# Side-chain swaps in a minibinder against ribosomal protein bS20

The target is the bacterial small ribosomal subunit protein bS20.

Target sequence: MVPNTQVNKSAEKRVRQDRRKREQNRLVRGYIRDMMRQARSTEDEQSAKEAIPHAYSILDKAAKKGLIPKKTCARYKARIALRANRLKVAE

Starting binder sequence: DDFNFEEIDEEYEFLQRRFPGGNYEQRLIIRLIYYERLIALTKRFIIDVLEDPDDDDDDDDELRELIELLRFYYRRYIRVYRELIRHRRQQQ

Predicted starting complex, target first:
């Protein structure tokens, strides 16, 4: 139990923690956005396929941390796979 | 709703193994199913982007890519469909 005189310090700590968490989330989402943009720019199937395991790991970790919704994670994974498949079937 | 690319790819591989070297018409129909699934998935993602305006600042680029994928898979579907019709006409 936190005494009333400590309530303001607990609130101040939570505000600082929330700000740092929001800033971290922005950085991670920016990284995901840049990764997705790079995947869209690949022009050969082999490069796209080689990127898939790394991208999936990042997306899964972000979803577990709550940084992106599970539906967003699945959508991003499918976009990477759809792009790679397009390059494959264009043969 | 839970339909994803991995399930589409697994269905395609399953059907191909189920009918290895099956008749030509069966292989064409399996390809039509495959492209139909990919088209439906791509349409769903386009809807998801349009329904989520708070998504990434690059929504225009994402939407452009999804539309290009949709057009690509439609063209593949039409090609297979025309070949199926051509094949059926040759059997008559």
């Amino acid at each position: 139990m936190v005494p009333n005189t400590q309530v303001n310090k607990s609130a101040e700590k939570r505000v600082r923690q929330d700000r740092r968490k929001r800033e971290q989330n922005r950085l991670v989402r920016g990284y995901i956005r840049d990764m997705m943009r790079q995947a869209r720019s690949t022009e050969d199937e082999q490069s796209a396929k080689e990127a898939i395991p790394h991208a999936y790991s990042i997306l899964d970790k972000a979803a577990k941390k709550g940084l992106i919704p599970k539906k967003t994670c699945a959508r991003y994974k499918a976009r990477i796979a759809l792009r790679a498949n397009r390059l494959k079937v264009a043969e | 709703d839970d339909f994803n690319f991995e399930e589409i790819d697994e269905e395609y591989e399953f059907l191909q193994r189920r009918f290895p070297g099956g008749n030509y018409e069966q292989r064409l129909i399996i390809r039509l199913i495959y492209y139909e699934r990919l088209i439906a998935l791509t349409k769903r993602f386009i809807i998801d982007v349009l329904e989520d305006p708070d998504d990434d600042d690059d929504d225009d680029d994402e939407l452009r890519e999804l539309i290009e994928l949709l057009r690509f898979y439609y063209r593949r579907y039409i090609r297979v469909y025309r070949e199926l019709i051509r094949h059926r006409r040759q059997q008559q």

All structures here are computed predictions, and each effect is judged from the modelled interface rather than measured.

## F72K and Y73P

The first mutant combines F72K and Y73P in the binder's third helix, and predicted binding is weaker than for the starting design, our first parent. In the parent, F72 rests against the target's R86, V89 and A90. Its neighbour Y73 lies on target L82 and hydrogen bonds to N85 and to the backbone of L82 and R86.

The mutant cannot be placed reliably on the target. Lysine brings a positive charge toward an arginine, while proline removes the tyrosine hydroxyl and tends to break a helix. Either could be responsible.

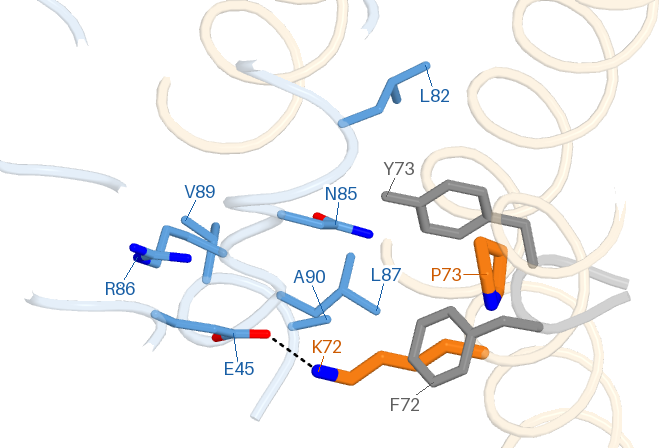
F72K and Y73P near target L82, N85, R86, V89 and A90, with old side chains in gray, new ones in orange and target residues in blue. Each close-up shows one of several predicted models, with close polar atoms joined by dashes; only those that persist from model to model count as bonds in the text.

## F72L

On its own, F72L lowers predicted affinity, and the complex has no dependable model. Leucine is hydrophobic and comfortable in a helix, but it is smaller than phenylalanine and lacks a flat face. I infer that the patch formed by target R86, V89 and A90 needs more coverage than leucine offers.

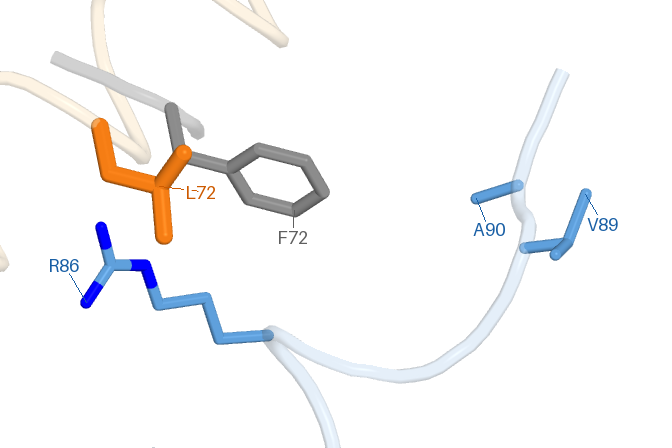
F72L beside target R86, V89 and A90.

## F72H

The F72H mutant is a poorer predicted binder than the parent. Histidine keeps a ring at this position, yet no convincing binding mode emerges. Its ring is smaller and more polar, probably a poor match for target V89 and A90. Taken with the leucine result, this suggests that size and hydrophobic character both count.

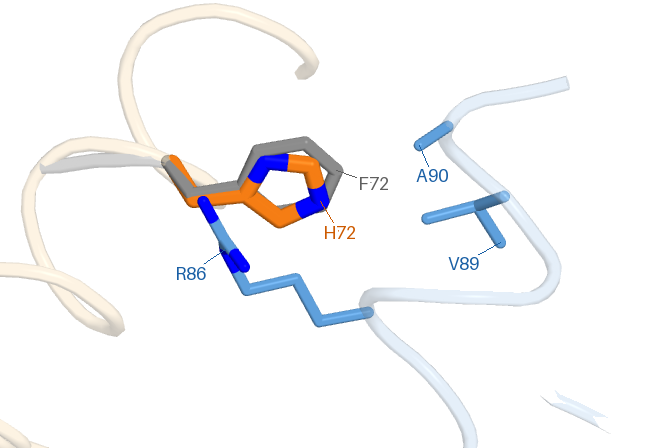
F72H laid onto the parent's pose, with target R86, V89 and A90.

## E62D and E65D

Shortening two glutamates of the third helix, with E62D and E65D, has a negative predicted effect. In the parent, E62 forms salt bridges with target R75 and R79, and E65 does so with R40 and R79. Both also lie against arginine side chains.

Aspartate keeps the charge but holds it one methylene closer to the backbone, and the mutant's placement becomes uncertain. Reach may matter at one of these positions, though the pair cannot tell us which.

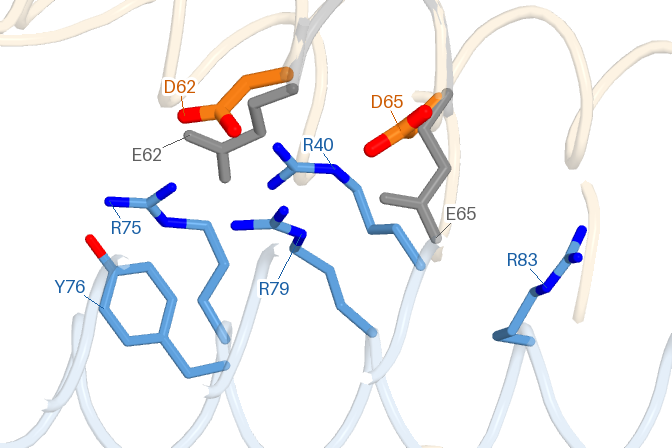
E62D and E65D overlaid on the parent's pose, among target R40, R75, Y76, R79 and R83.

## E62L

With E62L, predicted binding is weaker, and no well-defined complex results. Leucine could in principle lie along the aliphatic part of target R79, as the glutamate does, but it cannot form salt bridges with R75 or R79. The carboxylate therefore seems to be an important part of what binder position 62 contributes.

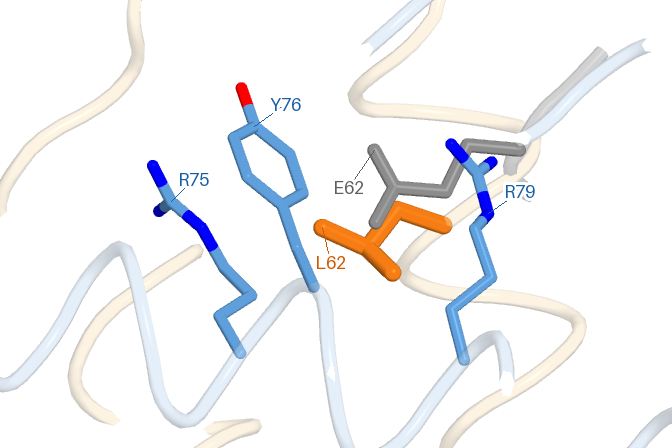
E62L with target R75, Y76 and R79.

## D48P and E65K

Pairing D48P with E65K is predicted to diminish binding. The parent's D48, in the second helix, only grazes target R75, so little direct contact is at stake, but a proline may distort that helix. Lysine at binder position 65 reverses a charge that had paired with target R40 and R79. Both are plausible liabilities, and without a trustworthy model of the complex I cannot separate them.

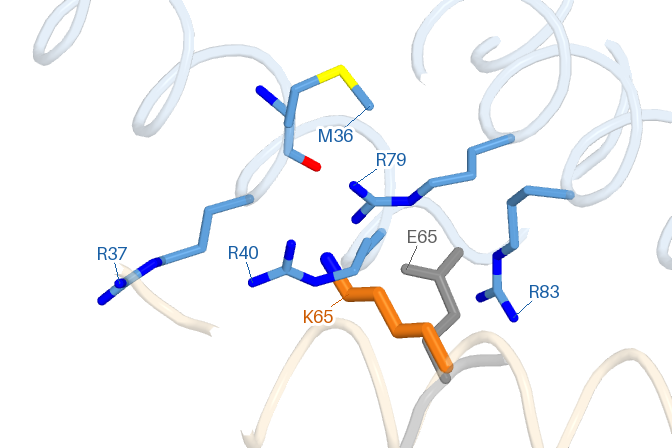
E65K laid onto the parent's pose, near target R37, R40, R79 and R83.

## E6D and L66K

Predicted affinity is lower for the mutant carrying E6D and L66K, whose position on the target is unresolved. In the parent, E6 of the first helix just brushes target Y56, while L66 of the third sits against R79. Putting lysine beside that arginine replaces nonpolar contact with likely repulsion. That is the easier explanation, but the shorter acid at binder position 6 may contribute too.

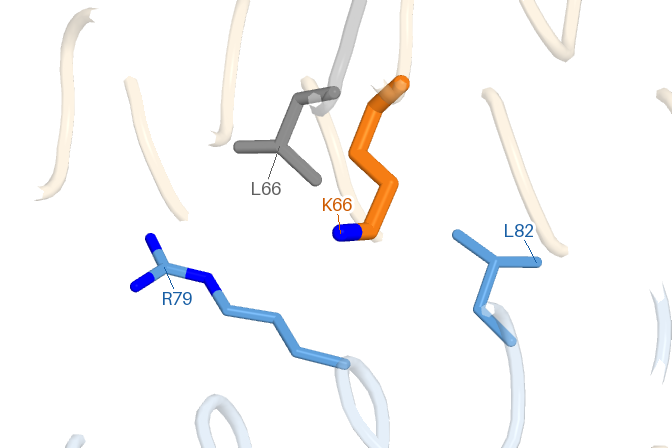
L66K next to target R79 and L82.

## E65Q

The single swap E65Q gives a poorer predicted binder, with no reliable docking arrangement. Glutamine has nearly the shape of glutamate and can still hydrogen bond, but it cannot keep the salt bridges to target R40 and R79. This points to negative charge as the useful property at binder position 65.

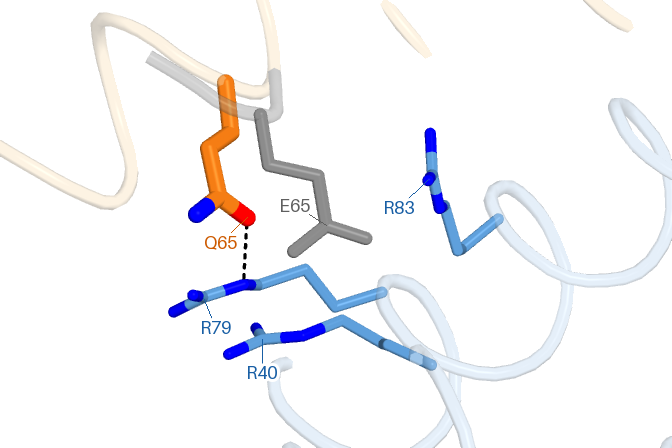
E65Q with target R40, R79 and R83.

## D57E

Predicted binding is much stronger with D57E, and this mutant becomes the parent. D57, in an acidic stretch at the start of the third helix, has no consistent contact with the target. E57 forms a salt bridge with target R33, and binder E62 now also lies against target R75.

The extra methylene presumably brings the charge within reach of R33. Glutamate also favors helices more than aspartate does, which may help position the neighbouring acids.

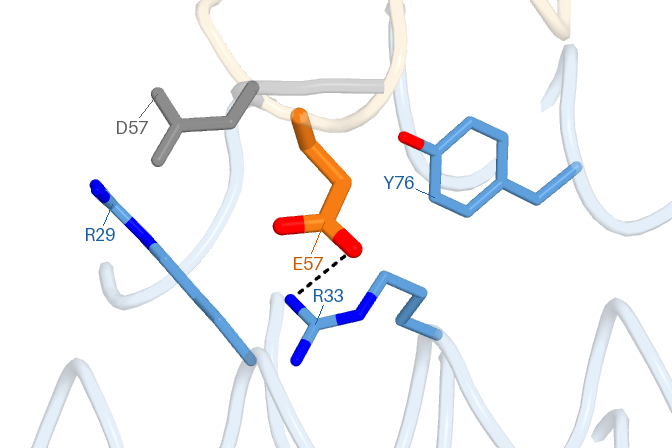
D57E near target R29, R33 and Y76, with the old binder laid onto the new pose.

## E62K and R76L

Against the new parent, E62K with R76L has a large negative predicted effect. E62 had been both lying against and ion-paired with target R75 and R79, where a lysine should be repelled. The binder's R76 had touched target V89 and hydrogen bonded to its backbone, a bond that a leucine side chain cannot make.

The mutant has no credible bound model. The result agrees with a need for an acid at position 62, although it isolates neither swap.

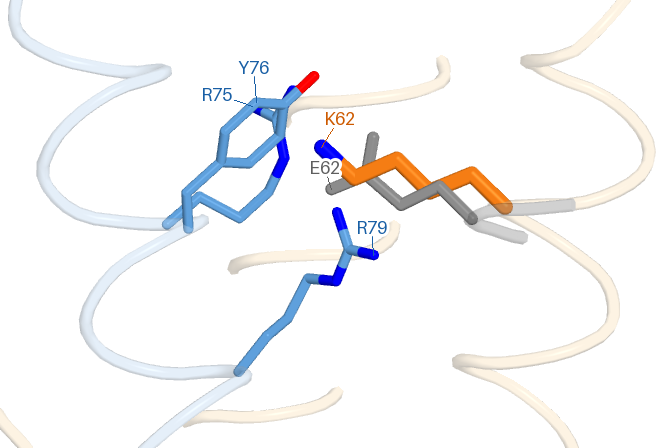
E62K overlaid on the parent's pose, with target R75, Y76 and R79.

## Y34Q

The swap Y34Q makes predicted affinity far lower. In the parent, Y34 reaches from the second helix to hydrogen bond with target N85. Glutamine can also make hydrogen bonds, but it is shorter and more flexible, and the complex is no longer clearly defined. The rigid ring may be needed to place the polar group, or to support the binder's own fold.

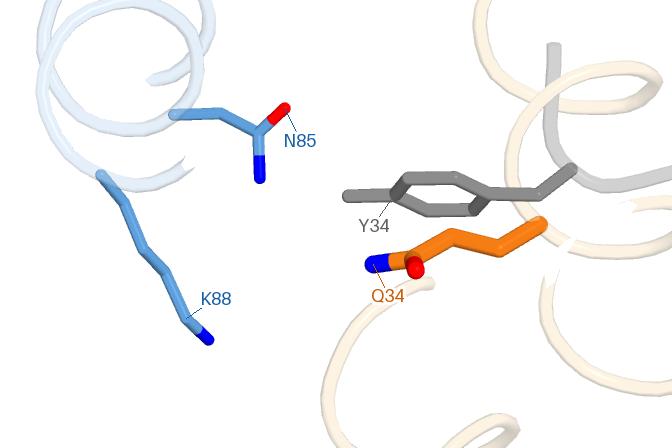
Y34Q near target N85 and K88.

## E6L

The E6L mutant is a much poorer predicted binder, and its orientation on the target is uncertain. The parent's E6 makes only glancing contact with target Y56, so the contacts do not explain a loss this large. Removing a negative charge from a binder that faces such a basic protein is one possibility, though it would not explain any harm from E6D.

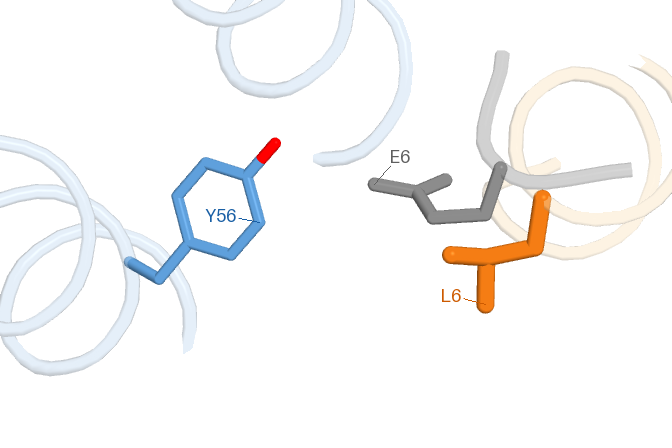
E6L beside target Y56.

## L66Q

Predicted binding is far weaker with L66Q, which yields no dependable complex. The parent's leucine lies against target R79, and glutamine offers a polar amide in its place. Unlike the earlier lysine, it adds no positive charge and comes without a second swap. Loss of hydrophobic packing would account for both results at this position.

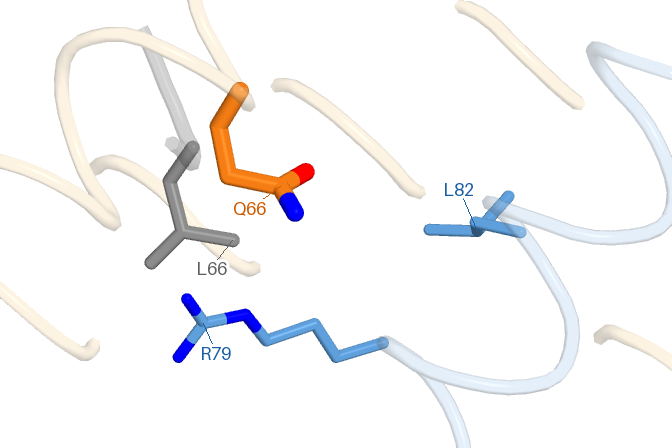
L66Q with target R79 and L82.

## D61Y and F72Q

Together, D61Y and F72Q are predicted to diminish binding sharply. The parent's D61 is only marginally in touch with target R37, and tyrosine trades its charge for bulk. Glutamine at binder position 72 removes the ring that covers target R86, V89 and A90.

No reliable placement is found. The earlier single swaps make the missing phenylalanine a reasonable suspect, but the tyrosine's share is unknown.

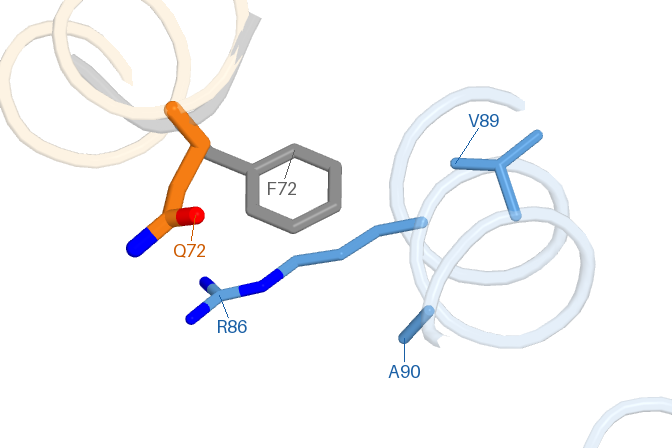
F72Q laid onto the parent's pose, with target R86, V89 and A90.

## D48S

With D48S alone, predicted affinity is lower. In the current parent, D48 lies against target K71 and forms a salt bridge with it, whereas serine makes no lasting contact. Elsewhere, binder V49 loses its packing on target R75, D55 its salt bridge to R75, and E65 its packing on R40.

Binder D54 picks up a salt bridge to R75, apparently not enough to compensate. The aspartate at 48 may help hold this part of the binder in register.

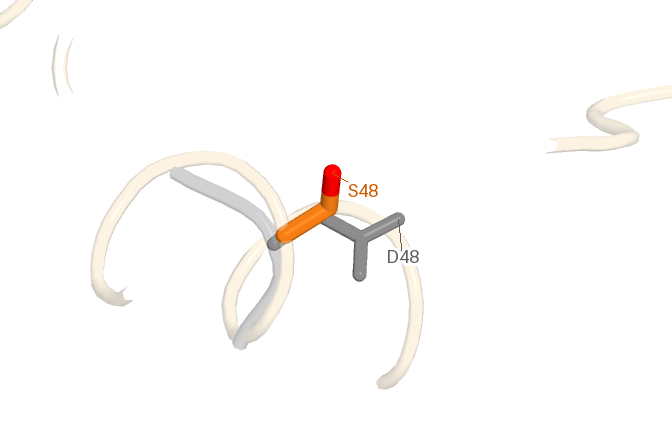
D48S with the old binder laid onto the new pose, where no target residue is close enough to be drawn.

## T42I and E65D

Combining T42I with E65D is predicted to boost binding greatly, and this mutant takes over as the parent. T42, in the second helix, scarcely reaches target L82, whereas isoleucine packs against it, a natural hydrophobic match. D65 keeps the salt bridges to target R40 and R79, adds one to R83, and now lies against R79 as well as R40.

Binder E62 gains contact with target Y76, while D58 stops packing on R33. Binder R64 also comes up against target R40, despite their like charges.

Both swaps look useful, and neither can be credited alone. E65D appeared earlier in a weaker predicted binder, alongside E62D and without D57E or T42I. Either E62D was the liability there, or the value of D65 depends on its surroundings.

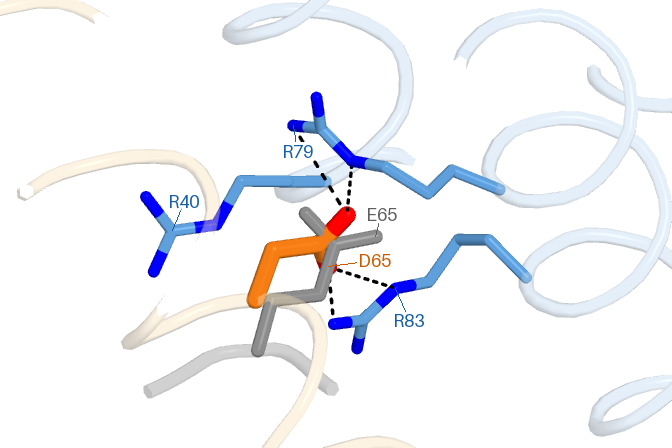
E65D among target R40, R79 and R83.

## F5M

Predicted binding is essentially unchanged by F5M, and the parent is kept. F5, in the first helix, touches target A81, L82 and N85; methionine keeps L82 and shifts toward A78. Binder D48 gains a salt bridge to target K71, while F72 loses contact with V89 and A90, and Y73 loses its hydrogen bond to N85. The changes seem to balance, suggesting that position 5 can accept a flexible hydrophobic side chain.

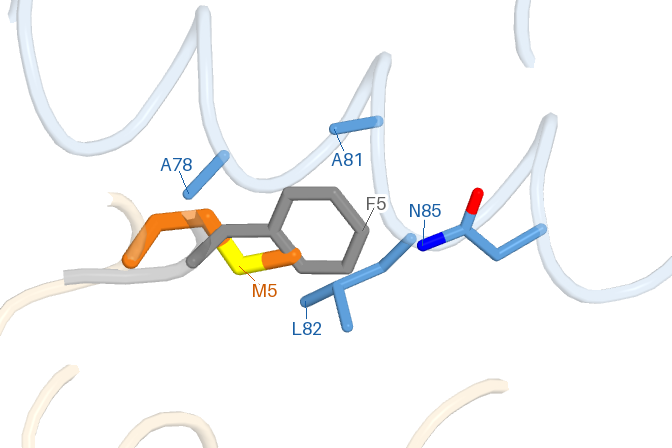
F5M with target A78, A81, L82 and N85.

## F45Q and R64N

The mutant with F45Q and R64N is a poorer predicted binder, so the parent stands. F45, in the second helix, covers target R75 and A78, but glutamine keeps only R75. Asparagine at binder position 64 removes the like-charge encounter with target R40, along with most of the packing there. Any relief from repulsion is apparently outweighed by lost contact, though I cannot divide the effect between the swaps.

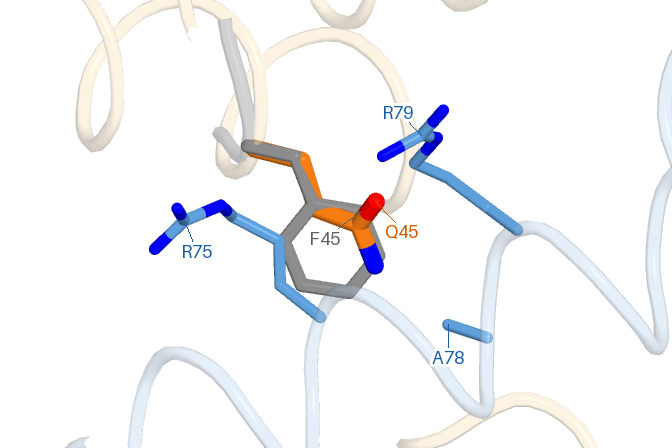
F45Q near target R75, A78 and R79.

## T42I, D57E and E65D together

The best design carries T42I, D57E and E65D. Its predicted binding is far stronger than that of the starting design, and its interface is modelled with confidence.

Final binder sequence: DDFNFEEIDEEYEFLQRRFPGGNYEQRLIIRLIYYERLIALIKRFIIDVLEDPDDDEDDDDELRDLIELLRFYYRRYIRVYRELIRHRRQQQ

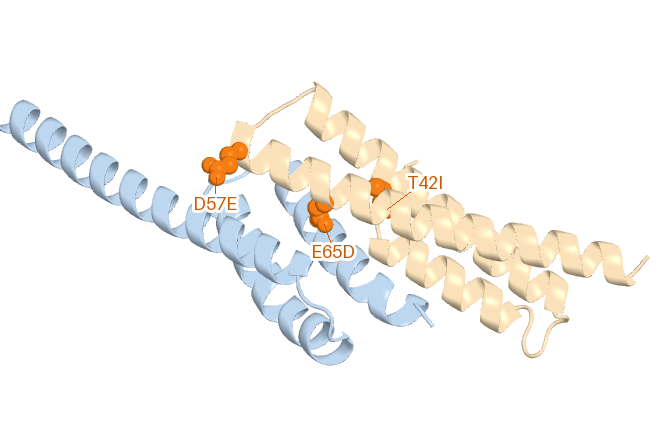
The whole final complex, with the target in pale blue, the binder in pale orange and the side chains that differ from the start as orange spheres.

## What bS20 wants from a binder

The predictions favor acids facing the target's arginines. Binder E62 pairs with target R75 and R79, and D65 with R40, R79 and R83, supported by D58 at R33, D61 at R37, and E68 at R40 and R83. Length needs tuning by position: glutamate is preferred at 62 and 57, and aspartate serves at 65 alongside I42. The salt bridge from E57 is not evident in the final model, so its benefit may be partly indirect. The native acids at binder positions 6 and 48 are also worth keeping, and E6 ends up hydrogen bonded to target Y56.

Beside this charged region, the models favor hydrophobic cover along the target's C-terminal helix. Binder F45 lies on target R75 and A78, L66 on R79, and F5, I42 and L69 on L82, with methionine tolerated at 5. Phenylalanine at 72, over target R86, V89 and A90, fares better than every replacement tried. Binder Y34 and Y73 supply hydrogen bonds to target N85, while Y73 and R76 bond to the target's backbone.

The predictions argue against neutralizing binder positions 62 and 65, making 66 polar, or giving up the large rings at 34 and 72. Lysines facing the arginines, prolines within the helices and glutamine at 45 also look unfavorable, although each appears only in paired swaps.